# Fitting a minibinder to a methionine-rich site on an SCP2 domain

A surface that mixes flexible methionines, charged side chains and exposed backbone sets a binder two tasks: covering the nonpolar atoms and leaving the polar ones with partners. The target here, an SCP2 domain-containing protein from Acidobacteriota, presents such a surface.

Target sequence: MIKFYSKAWLDEMARRMETDPRFLADGKKLNGTFVFRVYDGPDGKDRRTQWTFKQGKAIEWKYEDHPSPWQALREEPFSANFVSRTTMTYDKAARLNRGEITVQRALSSPDYKIEGNMSLVMAMMKSFQAWNLVASEIPVEYDFTAEDQPQSDPPQAPPPPDQAGSTNAG

Starting minibinder: SKLIEELKAILDDYDKNSSGKFSKKETKKFLKKLKKLFKKYGMAEYFEGIDSDEYSAEQIKEIAEFMLAYMEKYMNN

Modelled complex:
Amino acid sequence: MIKFYSKAWLDEMARRMETDPRFLADGKKLNGTFVFRVYDGPDGKDRRTQWTFKQGKAIEWKYEDHPSPWQALREEPFSANFVSRTTMTYDKAARLNRGEITVQRALSSPDYKIEGNMSLVMAMMKSFQAWNLVASEIPVEYDFTAEDQPQSDPPQAPPPPDQAGSTNAG
Amino acid sequence: SKLIEELKAILDDYDKNSSGKFSKKETKKFLKKLKKLFKKYGMAEYFEGIDSDEYSAEQIKEIAEFMLAYMEKYMNN
């Protein structure tokens, strides 16, 4: 089973985005670069994902992880080149992806943060909602340890940034 | 702040009248109220990309709720 917030989960999400009629219809406004930082995974790792869209097409997605606390990630300055950067704990990301909390609820807690061009974010909200719908329908395992991680094989195509649940469409 | 209070009032009014479905006319009116409010406070750009022909009333409500939560967290108006 695909592990939540793994490289395999990003690859599956990108694959579904190419054919899901709801995303093809509503995702067209996605344009630019979106970064996500997900801390304290159940395997003891922090994760960074990055997605680049051109008019609703995911043209690049990148995934990286490192043992928690990944200090270089946590101290990485925000770049004006990003439309947005979302930072959250893995627990928050999992609850968002399972539909247990809304983004509005998550914003009230100190372990969820969004930075960026908020007028662009607002204009893309319908697209984020479609993105979240695609992501939340992928069957995933949420509770795993470092020993349960799938063997990492290099993909033939560039890997996308890890990104689910992180759409603020939440 | 006055913006946050006025936004809450619009959202409360939507919730009182919500059967879960707004007509196109009601959706236009709802979005117009939101745009007018944000323009009053110099924040018109946050709703410029939102069109009542493309968005349902529920989607517009979710956007407004997100903006309320964002303002309460970061702007403290």

Every structure below, and every gain, loss or tie, is computed rather than measured. The binder approaches with helix 3, helix 4 and the loop between them. It has 77 residues, so any higher number belongs to the target. Each trial mutates the parent sequence, meaning the best design so far, and is compared with it.

## Trial 1: E65S+A69Q+Y70K

On helix 4, E65 touches target Q104, A69 touches Q104 and L107, and Y70 covers I114 and M118. The calculation strongly disfavors the mutations. No reliable pose emerges, so the cost of putting lysine against a nonpolar patch is only a possible explanation.

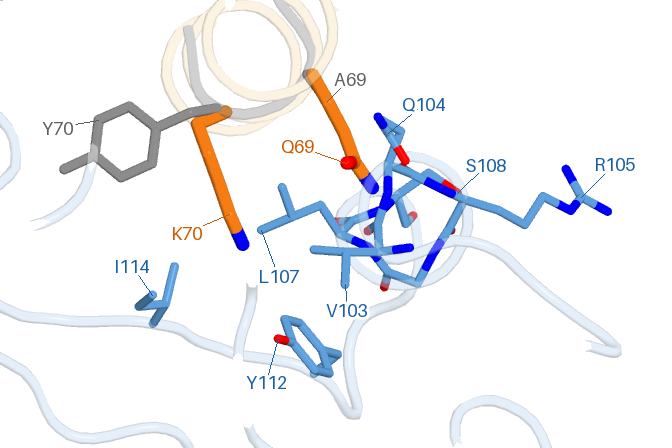
Y70K and A69Q, overlaid on the earlier pose near target Q104, L107 and I114, with old side chains gray, new ones orange and target residues blue. These views use one predicted model apiece and draw its polar contacts as dashes; the text counts only contacts that most of the models share.

## Trial 2: F47M+G49A+M67L

F47 on helix 3 has no lasting target contact, the loop's G49 makes a backbone hydrogen bond to target K29, and M67 on helix 4 meets M122. The modelled interface improves, and this becomes the parent sequence. A49 now rests on A123, L67 keeps M122, and M47 stays off the target. Binder Y55 gains a bond to the K126 backbone, though E62 loses its bond to Q129. A snugger loop may help, but no single mutation can be credited.

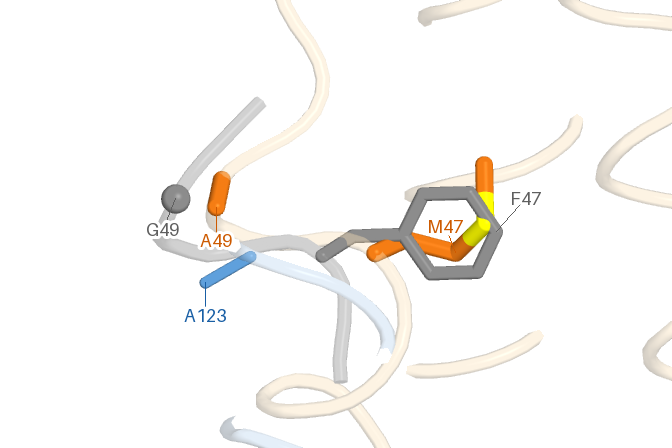
G49A and F47M, with target A123.

## Trial 3: Y46F+A69M+K73L

Y46 on helix 3 touches target M118, and A69 touches Q104 and L107. K73, on helix 4, hydrogen-bonds to the backbone of L107, S109 and Y112. Binding is predicted to weaken sharply. The pose shifts, with F46 moving to S119 and M122, while M69 keeps its neighbors. L73 lies against L107 and S108 but cannot donate lysine's hydrogen bonds, a likely cost.

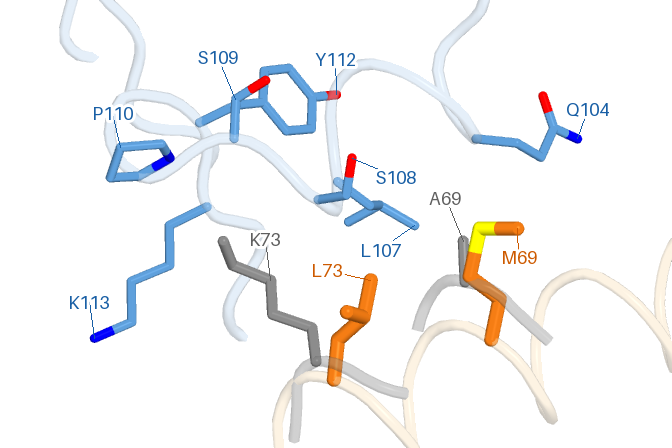
K73L and A69M beside target Q104, L107, S109 and Y112.

## Trial 4: I63Y+K73F

I63 on helix 4 contacts target M125, while K73 holds the backbone around S109. The modelled interface deteriorates badly. Y63 adds a bond to the M122 backbone, but F73 merely leans on S108. An aromatic ring seems a poor substitute for an ammonium group among backbone carbonyls.

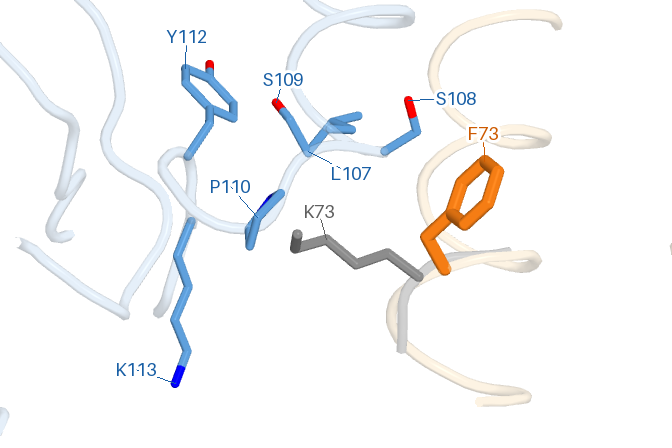
K73F near target L107, S108, S109 and Y112.

## Trial 5: A69Q+K73L

A69 sits against target Q104 and L107, one helical turn from K73 and its backbone bonds. This pair is predicted to diminish binding greatly. Q69 bonds to the Q104 backbone, L73 retains only contact with L107, and binder Y74 loses its bond to I114. The new polar contact apparently cannot repay those losses.

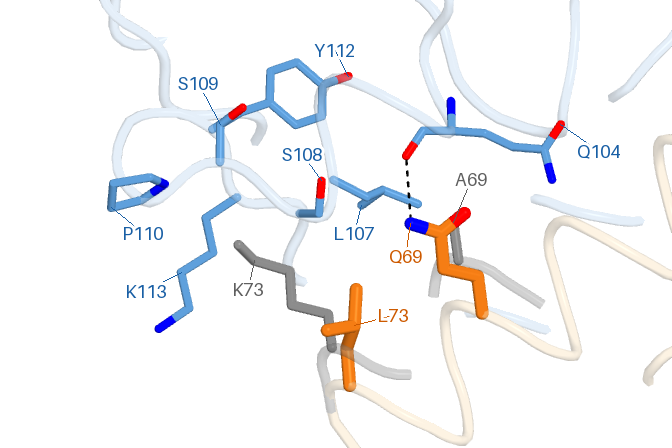
K73L and A69Q with target Q104, L107, S109 and Y112.

## Trial 6: Y55K+E62H+F66M

Loop residue Y55 holds target K126, and E62 on helix 4 makes a backbone hydrogen bond with Q104. F66 nestles among V103, L107, I114, M118, M122 and M125. The set is heavily disfavored by the calculation. K55 lands near the like charge of target K29, H62 touches A164, and M66 misses I114, M118 and M122. Repulsion and poorer filling may both contribute.

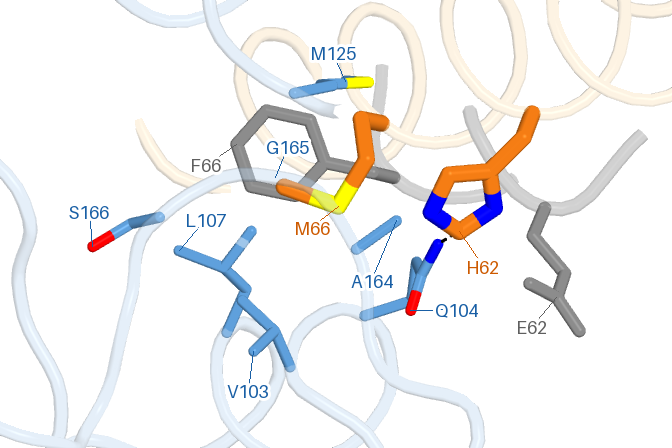
F66M and E62H among target V103, L107, M125 and A164.

## Trial 7: E62R+K73V

E62 has its backbone bond with target Q104, and K73 reaches L107, S109 and Y112. Predicted binding weakens severely. R62 preserves the Q104 bond and adds contact with A164, whereas V73 only touches L107. Losing the lysine is again the likeliest cause, although the charge reversal could matter too.

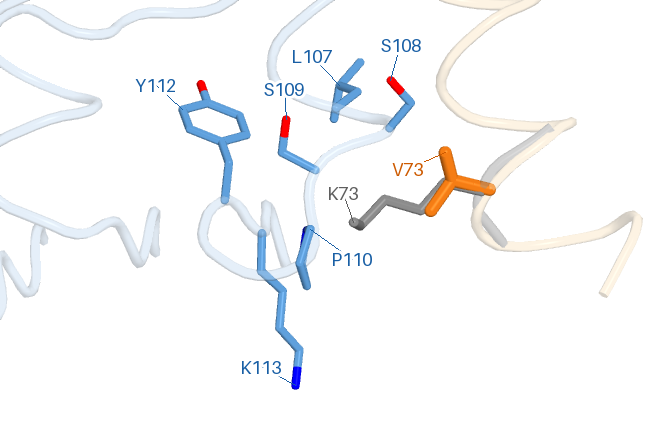
K73V facing target L107, S109 and Y112.

## Trial 8: I63L+F66L+Y70V

I63 touches target M125, F66 fills the central nonpolar patch, and Y70 covers M118. The calculation disfavors this variant by a wide margin and cannot place it reliably. Replacing both rings with smaller aliphatic groups may leave too little bulk to seat the helix.

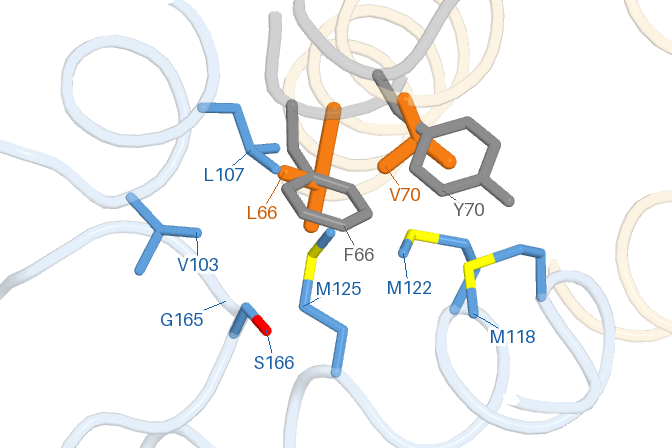
F66L and Y70V with target V103, L107, M118, M122 and M125.

## Trial 9: F66W+L67M+Y70V

F66, L67 and Y70 together cover the target's M118, M122 and M125. The modelled interface deteriorates markedly. In a shifted pose, W66 reaches F128, S166 and T167, while M67 and V70 both extend to M125. Binder E45 and A49 lose their contacts. Tryptophan may be too large for the original seat, and valine too small to stabilize it.

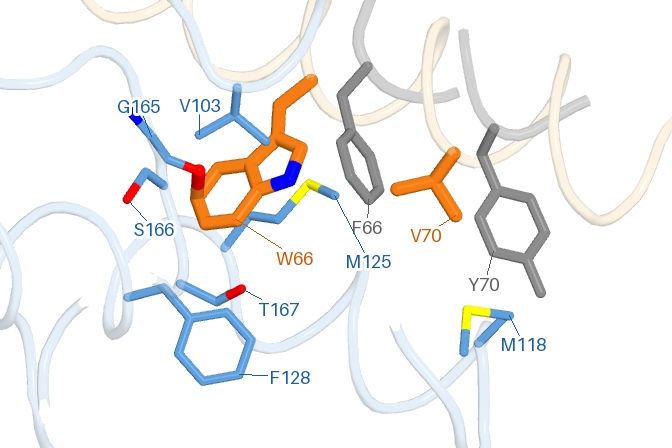
F66W and Y70V near target V103, M118, M125 and F128.

## Trial 10: M43A+Y74Q

M43 on helix 3 has no persistent target contact, and Y74 on helix 4 bonds to the backbone of target I114. The pair is predicted to boost binding and joins the parent sequence. Neither new residue steadily touches the target, but binder I50 now meets M122. Subtle repacking is possible, though the contacts do not clearly explain the gain.

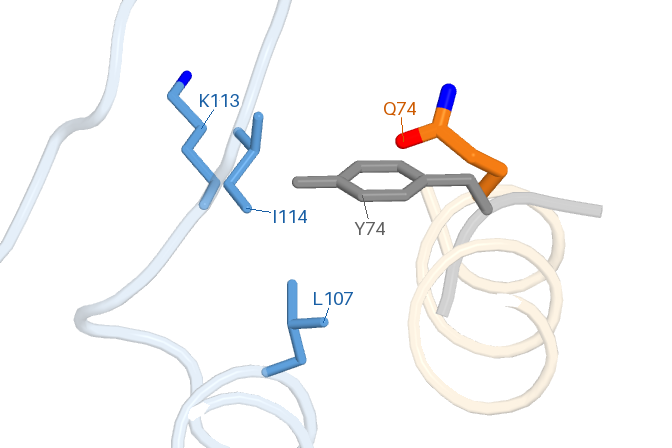
Y74Q beside target L107, K113 and I114.

## Trial 11: E45D+Y46S+L67R

E45 and Y46 on helix 3 touch target S119 and M118, respectively, and L67 touches M122. These mutations are predicted to diminish binding steeply. D45 hydrogen-bonds to S119, and S46 and R67 both meet M122, which loses binder I50. Removing a ring and bringing a charge against methionine probably spoils the nonpolar cover.

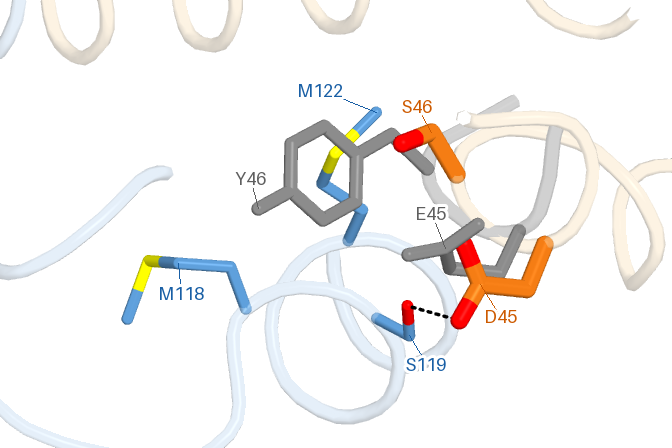
Y46S and E45D with target M118, S119 and M122.

## Trial 12: E45S+M47F

E45 rests on target S119, while M47 makes no steady contact. The calculation disfavors the change. S45 forms a hydrogen bond to S119, but binder I50 leaves M122. Restoring phenylalanine might disturb the packing behind the loop, though its effect cannot be separated from serine's.

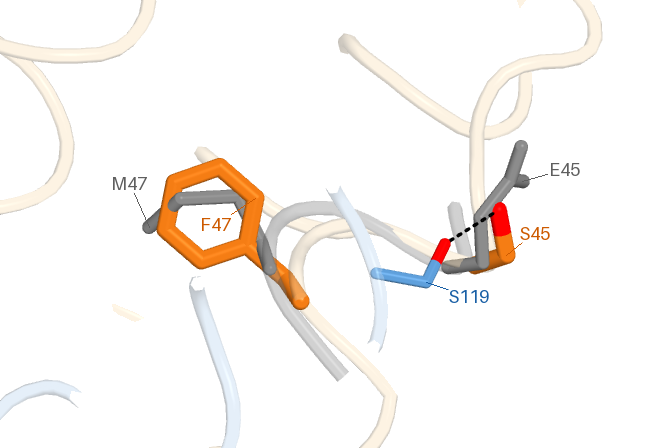
E45S and M47F, with target S119.

## Trial 13: I63L+F66Y

I63 contacts target M125, next to F66 in the nonpolar patch. Predicted binding is essentially unchanged, so the parent sequence stays. L63 touches M122 and M125, and Y66 keeps most of phenylalanine's partners, trading I114 for Q104. A similarly sized ring appears acceptable, and leucine's tolerance here points to the lost rings as the trouble in trial 8.

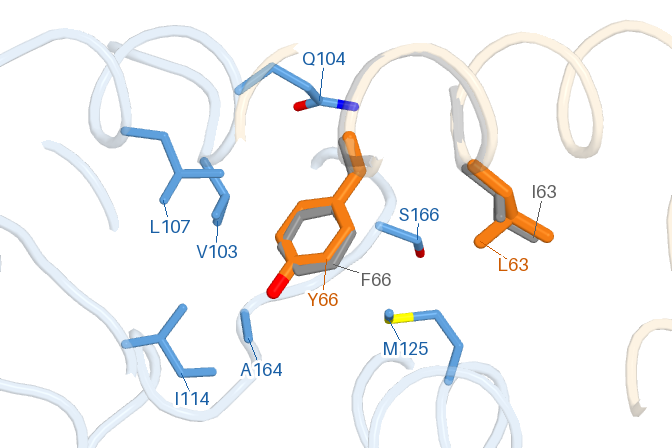
F66Y and I63L among target V103, Q104, L107, I114 and M125.

## Trial 14: I63T+E65R

I63 lies against target M125, and E65 against Q104. The modelled interface deteriorates greatly. T63 reaches M122 and M125, R65 only grazes Q104, and binder I50 loses M122. Threonine may be too polar for the methionines, or the charge reversal may be costly. The contacts alone hardly account for so large a drop.

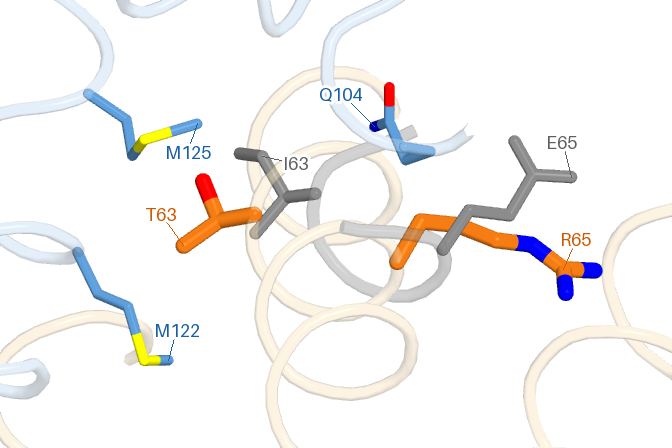
I63T and E65R near target Q104, M122 and M125.

## Trial 15: E45L+E62Y

E45 touches target S119, while E62 engages Q104 and A164. Replacing both glutamates is predicted to weaken binding. Y62 keeps the backbone bond and spreads over Q104, M125 and Q129, but L45 scarcely reaches S119, and binder Y55 loses its K126 bond. Those losses may outweigh the added packing.

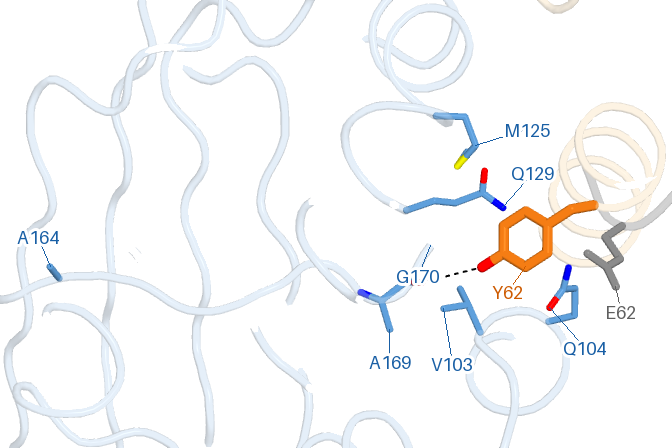
E62Y beside target Q104, M125, Q129 and A164.

## Trial 16: E45D+Y46T

E45 and Y46 give helix 3 its contacts with target S119 and M118. This pair is disfavored by the calculation. D45 just brushes S119, and T46 skims S119 and M122, suggesting that the shorter side chains bridge the gap poorly.

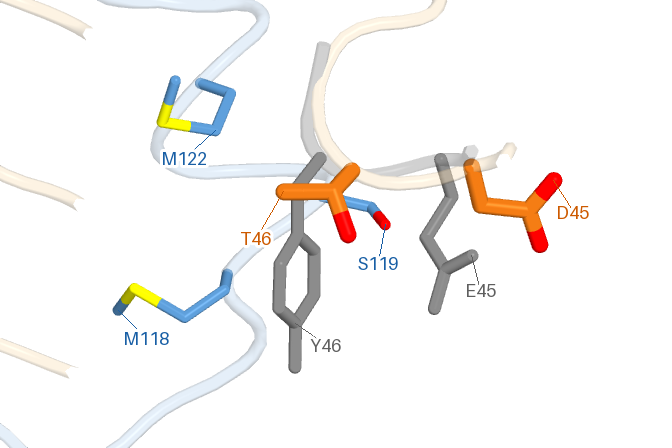
Y46T and E45D facing target M118, S119 and M122.

## Trial 17: E45S+A49G+L67M

E45, A49 and L67 meet target S119, A123 and M122, respectively. Binding is predicted to weaken substantially. S45 bonds to S119 and M67 retains M122, but G49 hardly touches A123, and binder Y55 loses its K126 bond. Undoing part of trial 2 plausibly loosens the loop.

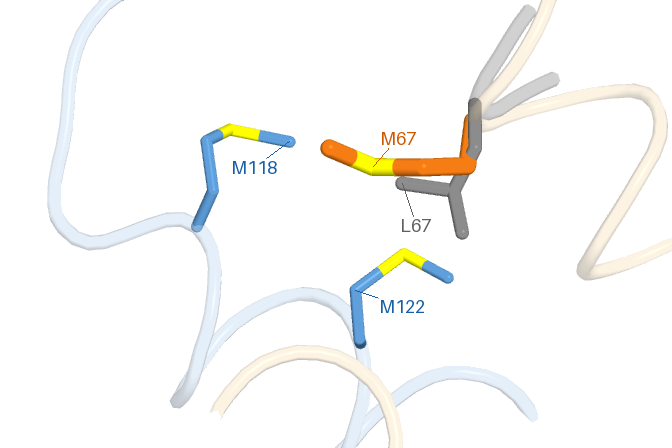
L67M with target M118 and M122.

## Trial 18: F66L+A69V+Y70S

F66 spans the target's nonpolar patch, flanked by A69 on Q104 and L107 and by Y70 on M118. The calculation strongly disfavors the combination. L66 reaches only V103, Q104 and M122, V69 meets L107 and S108, and S70 makes glancing contact with L107. Lost aromatic coverage is again the probable cause.

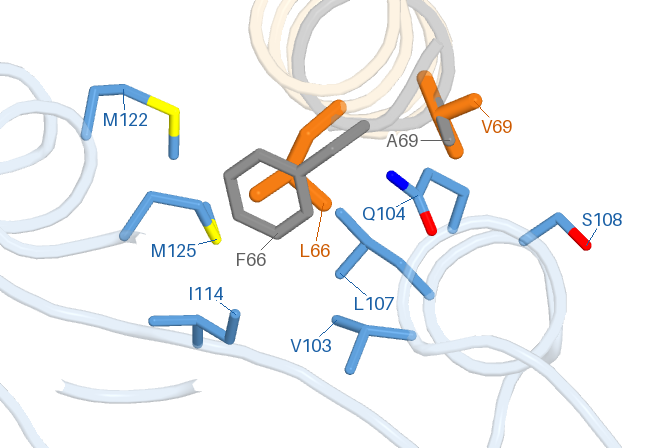
F66L and A69V among target V103, Q104, L107, S108 and M122.

## What this target wants from a binder

The best design carries M43A+F47M+G49A+M67L+Y74Q. Together these mutations are predicted to strengthen binding greatly over the start, with a confidently modelled interface.

Final sequence: SKLIEELKAILDDYDKNSSGKFSKKETKKFLKKLKKLFKKYGAAEYMEAIDSDEYSAEQIKEIAEFLLAYMEKQMNN

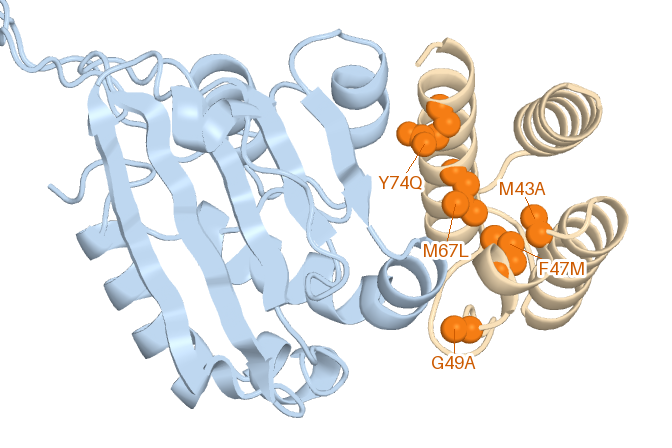
The final complex, with the target pale blue, the binder pale orange and side chains that differ from the start as orange spheres.

The predictions favor a helix 4 that pairs aromatic cover with a polar anchor. Position 66 suits phenylalanine or tyrosine against the target's methionine-rich patch, supported by Y70 and aliphatic residues at 63 and 67. Position 73 suits lysine, which bonds to the target backbone at L107, S109 and Y112. Every nonpolar replacement there fares far worse, though always alongside other mutations.

Around this core, the calculation prefers E45 and Y46 on helix 3, and a loop with A49 on target A123, I50 on M122 and Y55 on K126. Binder E54, never mutated, forms a salt bridge with target K29. A43, M47 and Q74 arrive in favored combinations without steady target contacts, so positions off the interface also deserve attention.

The predictions argue against combinations that shrink the rings at 46, 66 or 70, put tryptophan at 66, or bring positive charge against the methionines or target K29. A new hydrogen bond does not rescue the variants that give up the lysine anchor or the aromatic cover.